The binder covers a largely nonpolar stretch of strands and loops on a GFA family protein from an unclassified Novosphingobium. Every structure and binding outcome described here is computed, with no measurement behind it.

Target sequence: MATARCSCGQLSLEVEGEPVLNALCHCSDCRRRTGSAFGWQAYFLEAQVSPPSGQSKARSVPVAEPQTRHFCTECGTTLWWTQGLGPGLIGVPGGAFEANALEEPNASYRDENRCSWLSIPGGWTVYP

Starting minibinder, 64 residues: GFGFLKGMTEEQLKEFVSKIVKHAMKYLPDKELDEFQREMKRLSDKEKLKTALEKMQEALNAQN

The two are predicted to dock like this:
């Protein structure tokens, strides 16, 4: 059992078990939405995720892959997202967990967009 | 979101879907797993994936 929290701590989400996906994405949207060199994305089945605690709002966003982002009403941290495609998978930023609460990511997506100063550890699967 | 699937070959999409379905077997009863697998299989077909993404974008635009 691990807990993801927003920046101010009032919004939280508990997950059970391992994520279905645990990866970095280097697309422009991920860099812009996070203000970081990549988006660390951990996906869980709905069955793995407990109902959130705290106050959130949802916003459907018109990006290249449309999604609904759920964010803290107090600090604005996006703590999870859903997409209309496929069965109920919940995306959670890996950085919202305590250090080492999740296993190391094992994939790098949209890697052709990766900042030139970053290196991907050996053993990860790399996708363009 | 699932935008990262855009760069995958059809073979990679099938492998991706297979991994997710295998993981879901740990958490979903058989009835829910069958439905989950059907929905996931749609993502492994590049033409169906493209169509599904276009429909989502159209629905989102129509909200305005």
């Amino acid at each position: 059992m691990a807990t993801a929290r927003c920046s101010c701590g009032q919004l939280s989400l508990e997950v059970e078990g391992e994520p279905v996906l645990n990866a970095l994405c280097h697309c422009s949207d991920c860099r812009r939405r996070t203000g970081s060199a990549f988006g660390w994305q951990a996906y869980f089945l709905e069955a793995q995720v407990s109902p959130p605690s705290g106050q959130s709002k949802a916003r459907s966003v018109p990006v290249a892959e449309p999604q609904t982002r759920h964010f803290c009403t107090e600090c604005g941290t996006t703590l999870w997202w859903t997409q209309g495609l496929g069965p109920g998978l919940i995306g959670v930023p890996g950085g919202a967990f305590e250090a080492n609460a999740l296993e190391e990511p094992n994939a790098s997506y949209r890697d052709e967009n990766r900042c030139s100063w970053l290196s991907i550890p050996g053993g990860w699967t790399v996708y363009p | 979101g699932f935008g990262f699937l855009k760069g995958m070959t059809e073979e990679q999409l099938k492998e991706f879907v297979s991994k997710i379905v295998k993981h879901a077997m740990k958490y979903l009863p058989d009835k829910e797993l069958d439905e989950f697998q059907r929905e996931m299989k749609r993502l492994s077909d590049k033409e169906k994936l493209k169509t599904a993404l276009e429909k989502m974008q159209e629905a989102l635009n129509a909200q305005n």

In the starting model, the binder's N-terminal residues lie against target Tyr43 and Tyr109. Helix 2 runs past target Tyr127, Leu21, Val20 and Leu45, while helices 3 and 4 cover the loops bearing target Pro87 and Pro66. Each mutant is made from the parent, the best design up to that point, and compared with it. Mutations always refer to the binder.

M8Y replaces a loop methionine that lies against target Tyr109 and Tyr127. With this mutation, the binder is predicted to bind more loosely. The mutant has no reliable modelled placement, so its contacts are unknown. A rigid ring may fit beside the two tyrosines less easily than a flexible methionine.

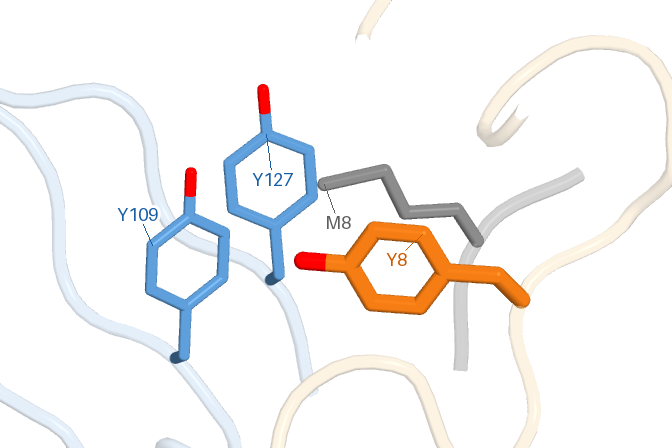
M8Y beside target Tyr109 and Tyr127, with the old side chain in gray, the new one in orange and target residues in blue. The close-ups each come from a single predicted structure, whose polar contacts are dashed; the text goes by what most predictions agree on, which may be fewer bonds.

A52L enlarges a helix 4 alanine that only grazes target Leu85. Once it is made, the binder is expected to grip the target more loosely than the parent does. No dependable complex emerges, possibly because the position lacks room for leucine.

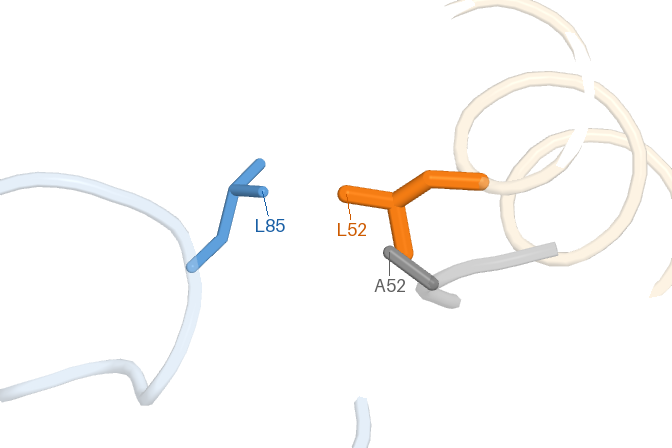
A52L near target Leu85.

E39Q and Q57N come together. Binder Glu39, in helix 3, rests on target Pro87, and Gln57, in helix 4, rests on target Pro66. Predicted engagement improves, and the double mutant becomes the parent. Both new residues keep those partners, and Asn57 adds a hydrogen bond to the backbone of target Ala64. Binder Phe2 gains target Leu21 and Gly86, while Phe36 and Met40 lose target Pro87 in this comparison. The shorter amide may suit the nearby backbone, or removing a charge beside proline may help, but the two effects cannot be separated.

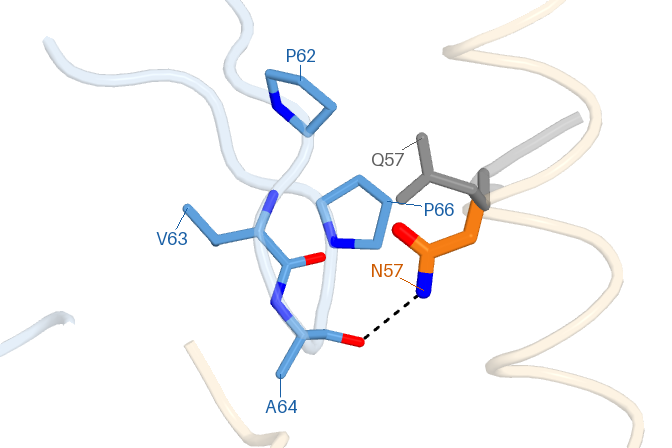
Q57N with target Pro62, Val63, Ala64 and Pro66.

H23Q changes a helix 2 histidine that touches target Glu18, Val20 and Leu45 and hydrogen-bonds to Gln48 and the Glu18 backbone. The binder shows a predicted gain in affinity, and H23Q is carried forward. Gln23 keeps only target Val20, and binder Phe2 loses its two recent contacts. However, binder Phe16 reaches target Tyr109, Lys19 hydrogen-bonds to target Thr125, and Tyr27 meets target Gly17. A flexible glutamine may let the whole helix settle better, outweighing the histidine's own bonds.

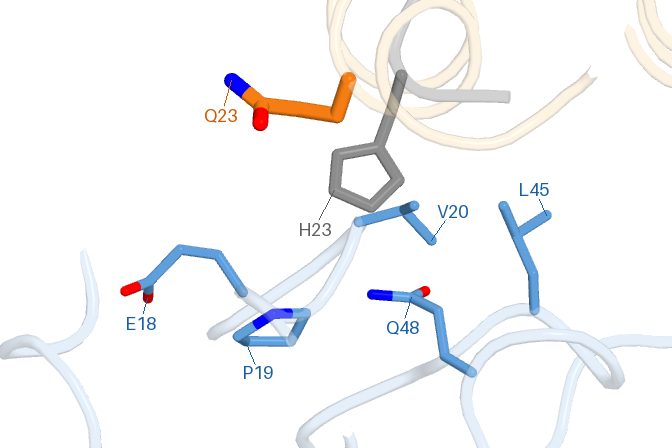
H23Q with target Glu18, Val20, Leu45 and Gln48.

A52I returns to the alanine at the edge of target Leu85. This mutant is predicted to bind much more loosely, and it cannot be placed with confidence. Isoleucine adds bulk right beside the helix backbone, and together with the leucine result this suggests a site with little spare room.

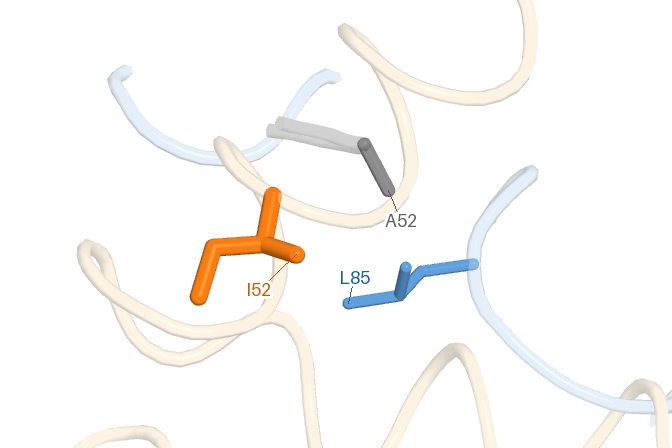
A52I near target Leu85, with the mutant laid onto the parent's pose.

F16Y adds a hydroxyl to the helix 2 ring that contacts target Leu21 and Tyr109. The expected grip is far weaker than the parent's. The models offer no trustworthy arrangement, but the hydroxyl may crowd the site or be buried without a partner.

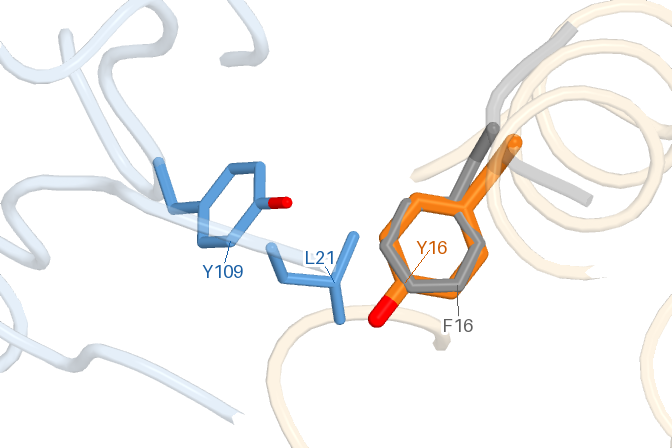
F16Y with target Leu21 and Tyr109.

M40F and M56I replace two methionines. In this parent's model, Met40 in helix 3 touches target Pro87, and Met56 in helix 4 touches target Pro66, Gly84 and Leu85. Predicted engagement is sharply reduced, with no well-defined complex. Both mutations swap a pliable chain for a stiffer shape, and either could be responsible.

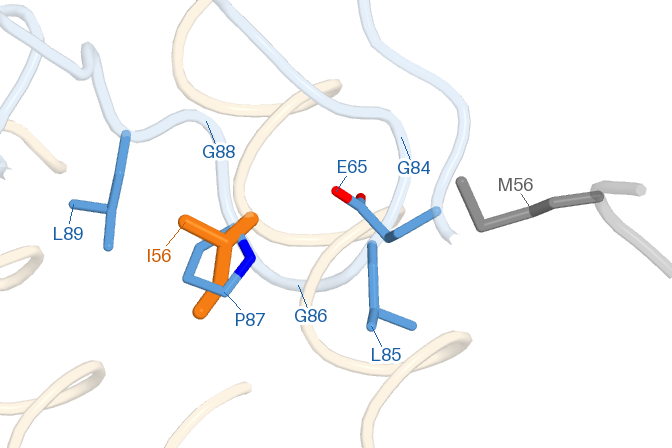
M56I beside target Glu65 and the Gly84 to Leu89 stretch, with the mutant laid onto the parent's pose.

F4M and L28W alter Phe4 in helix 1, which contacts target Tyr109 and Arg110, and loop residue Leu28, which contacts target Leu45. The pair brings a large predicted loss in affinity. The binder's position is left uncertain, so the removal of one ring and the addition of a bulkier one remain equally plausible causes.

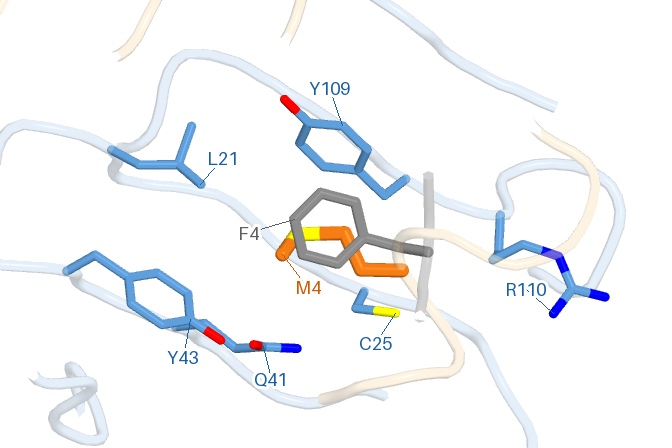
F4M with target Tyr43, Tyr109 and Arg110.

K6D reverses the charge of a helix 1 lysine that sits near the similarly positive target Arg110. The binder is predicted to bind more loosely. Asp6 does contact the arginine, and binder Gly3 hydrogen-bonds to it, but the binder moves, bringing Phe4 and Phe16 to target Leu85. Binder Gly1 and Phe2 lose target Tyr43, and Phe2 loses its backbone bond to target Glu65. Relieving the repulsion apparently does not repay the loss of this N-terminal anchor.

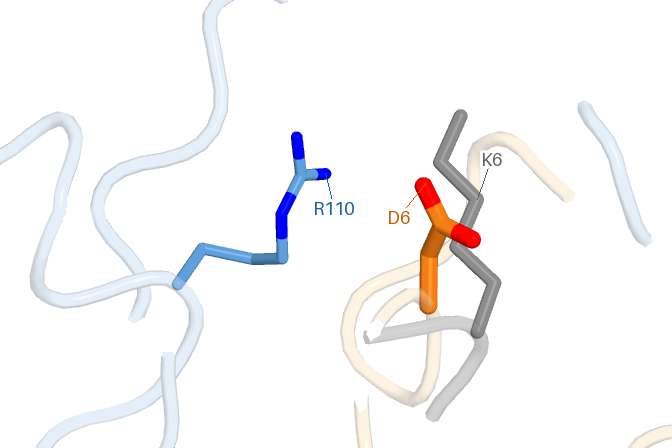
K6D beside target Arg110.

F4R and K19N change the ring against target Tyr109 and Arg110 and the helix 2 lysine bonded to target Thr125. The modelled grip is looser than the parent's. Arg4 keeps both neighbours, adds target Cys25 and hydrogen-bonds to target Gln41, while Asn19 makes no lasting contact. Binder Phe2 gains target Leu21 and Gly86, but Ile20 loses target Leu21, and Phe36 and Met40 lose target Pro87. The cost could come from placing two arginines together, from asparagine's short reach, or from both.

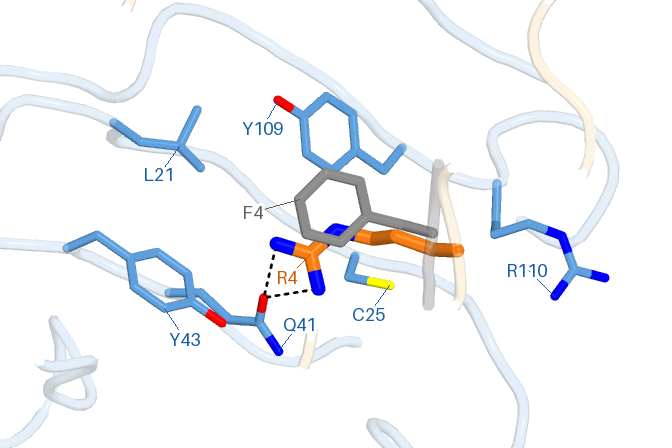
F4R with target Cys25, Gln41, Tyr109 and Arg110.

F16H puts a smaller, polar ring in place of the phenylalanine against target Leu21 and Tyr109. Computed engagement falls steeply. His16 retains both partners and even hydrogen-bonds to Tyr109. Binder Ile20 loses target Val20, and Phe2, Phe36 and Met40 change as in the previous mutant. As with tyrosine, polarity seems poorly tolerated here, and a new hydrogen bond does not make up for it.

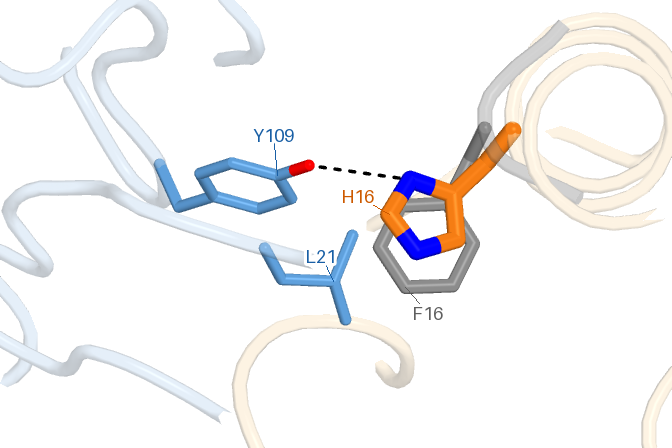
F16H with target Leu21 and Tyr109.

L28G removes the loop side chain that leans on target Leu45. Predicted affinity drops far below the parent's, and no convincing complex forms in the models. Glycine gives up a nonpolar contact and probably loosens the loop. Leucine may simply be the right size, although tryptophan was never tried alone.

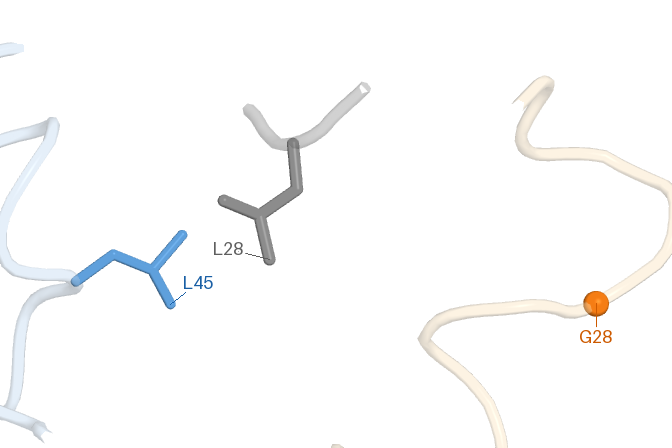
L28G near target Leu45, with the mutant laid onto the parent's pose.

L49I rearranges the branching of a helix 4 leucine that just brushes target Leu85. The binder is predicted to bind about as before, and the parent is retained. Ile49 has no persistent target contact, which suggests that the original one contributes little.

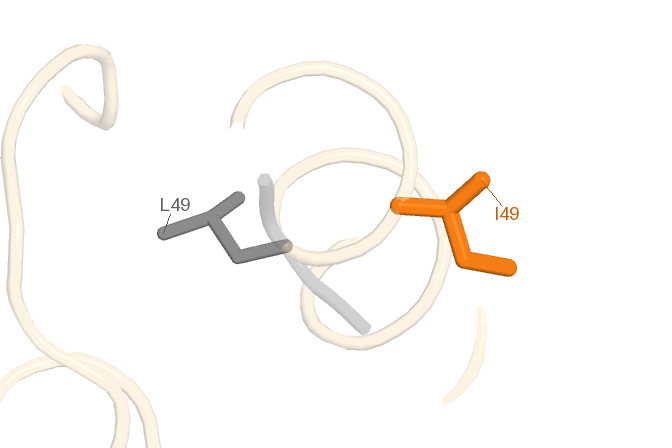
L49I, with the parent laid onto the mutant's pose and no target residue close enough to draw.

F16L and M56F change the ring against target Leu21 and Tyr109 and the methionine against target Pro66, Gly84 and Leu85. The binder is expected to grip less tightly than the parent. Leu16 reaches only Leu21, and Phe56 trades Gly84 for Glu65. Binder Phe2 gains target Gly86, but Lys19 loses target Thr125, Phe36 loses target Pro87, and Leu43 loses target Gly86. Leucine may be too small to span its site, though Phe56 could also be at fault.

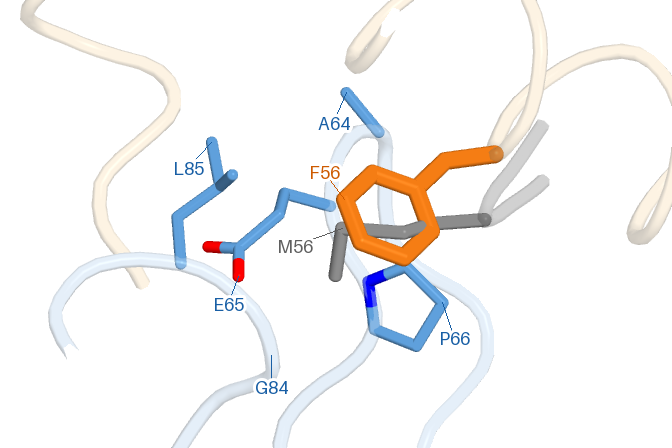
M56F with target Glu65, Pro66, Gly84 and Leu85.

M40Y changes only the helix 3 methionine beside target Pro87. Predicted engagement is greatly reduced, and the mutant's placement is unreliable. This fits the earlier result involving M40F and suggests that an aromatic ring is hard to accommodate here, whether against the target or within the binder.

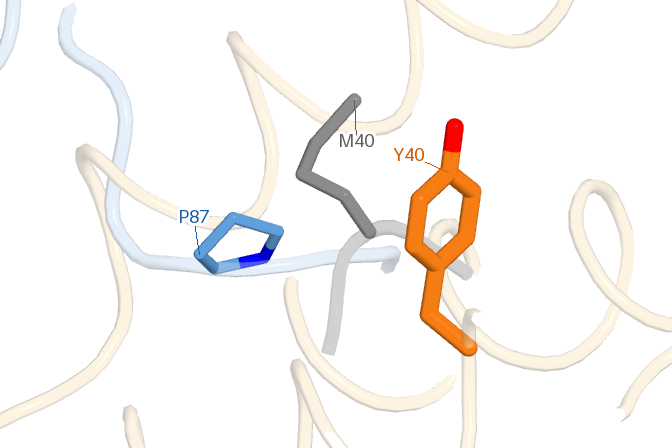
M40Y near target Pro87, with the mutant laid onto the parent's pose.

Q12V shortens a helix 2 glutamine that lies along target Tyr127. The predicted loss in affinity is large, with no credible bound structure to inspect. Valine is more hydrophobic, but it may fall short of the ring, and it is less favorable in a helix.

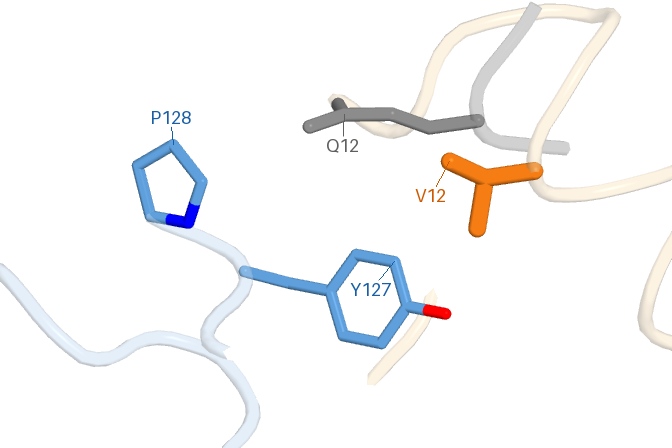
Q12V with target Tyr127 and Pro128.

D45P replaces an aspartate near the start of helix 4 that has no regular contact with the target. The binder is predicted to bind far more tightly, and this mutant becomes the parent. Pro45 makes no lasting contact either, yet the binder settles in a different position. Binder Phe2 gains target Leu21 and Gly86, and Gln12 gains target Pro128, while Met8, Ile20 and Ala24 lose target Tyr109, Val20 and Leu45, respectively. These exchanges do not explain so large a gain. Proline often suits a helix's first turn and may fix this one in a more useful orientation.

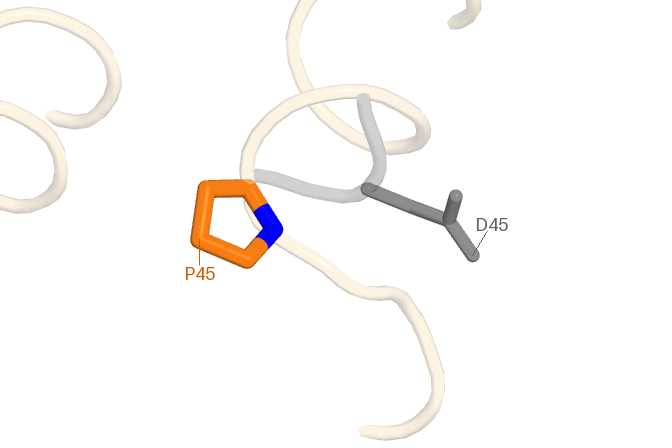
D45P, with the parent laid onto the mutant's pose and no target residue close enough to draw.

F4P puts proline in helix 1, replacing the ring that now touches only target Tyr109. The modelled grip is weaker than the parent's. Pro4 contacts target Leu21, Gln41 and Tyr109, but the binder shifts again. Binder Leu5 reaches target Leu21, Phe2 leaves target Leu21 and Tyr43 for Gln67 and Arg69, and Gly1 loses its bond to target Tyr43. As with K6D, displacement from Tyr43 is a likely cost.

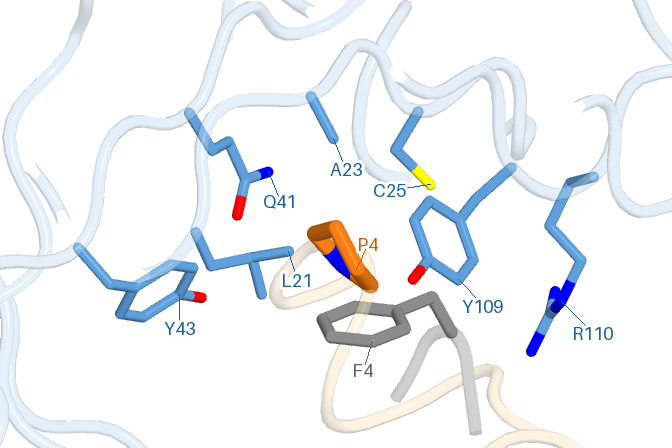
F4P with target Leu21, Gln41, Tyr43 and Tyr109.

The best design carries H23Q, E39Q, D45P and Q57N. Its modelled interface is confident, and it is predicted to bind far better than the starting design.

Final sequence: GFGFLKGMTEEQLKEFVSKIVKQAMKYLPDKELDEFQRQMKRLSPKEKLKTALEKMNEALNAQN

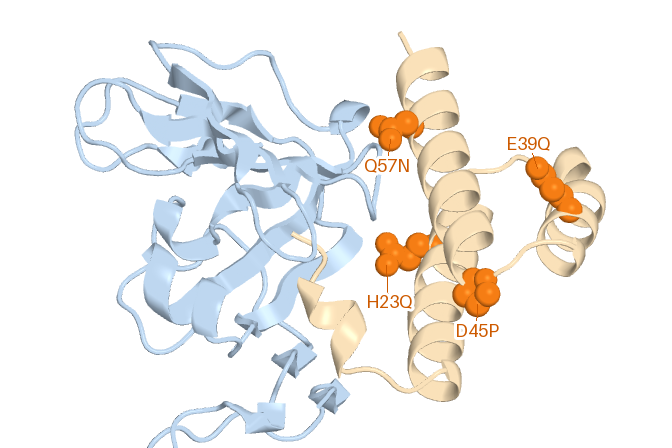
The final complex, with the target in pale blue, the binder in pale orange and side chains that differ from the start as orange spheres.

Against this target, the predictions favor an N-terminal anchor, with the binder's Gly1 backbone bonded to target Tyr43 and Phe2 nestled among target Leu21, Tyr43, Gln83, Leu85, Gly86 and Leu89. They also favor covering the target's other tyrosines: binder Phe4 on Tyr109, Met8 and Gln12 on Tyr127, and the nonpolar ring of Phe16 across Leu21, Tyr109 and Tyr127. Further along helix 2, binder Ile20 meets target Leu21, while the long polar chains of Lys19 and Gln23 bond to target Thr125 and the Val20 backbone.

Helix 4 does best in the models with proline near its start. It ends up away from target Pro66, with binder Leu53 on target Gly86, Pro87 and Leu89, and Met56 and Leu60 on target Leu45. The short amide of binder Asn57 bonds to the backbones of target Glu46, Ala47 and Gly88.

The predictions disfavor polar rings at binder position 16, tyrosine at 8 or 40, valine at 12, glycine at 28 and added bulk at 52, although all were tried before the D45P rearrangement. They also weigh against new contacts that come at the price of the hold on target Tyr43.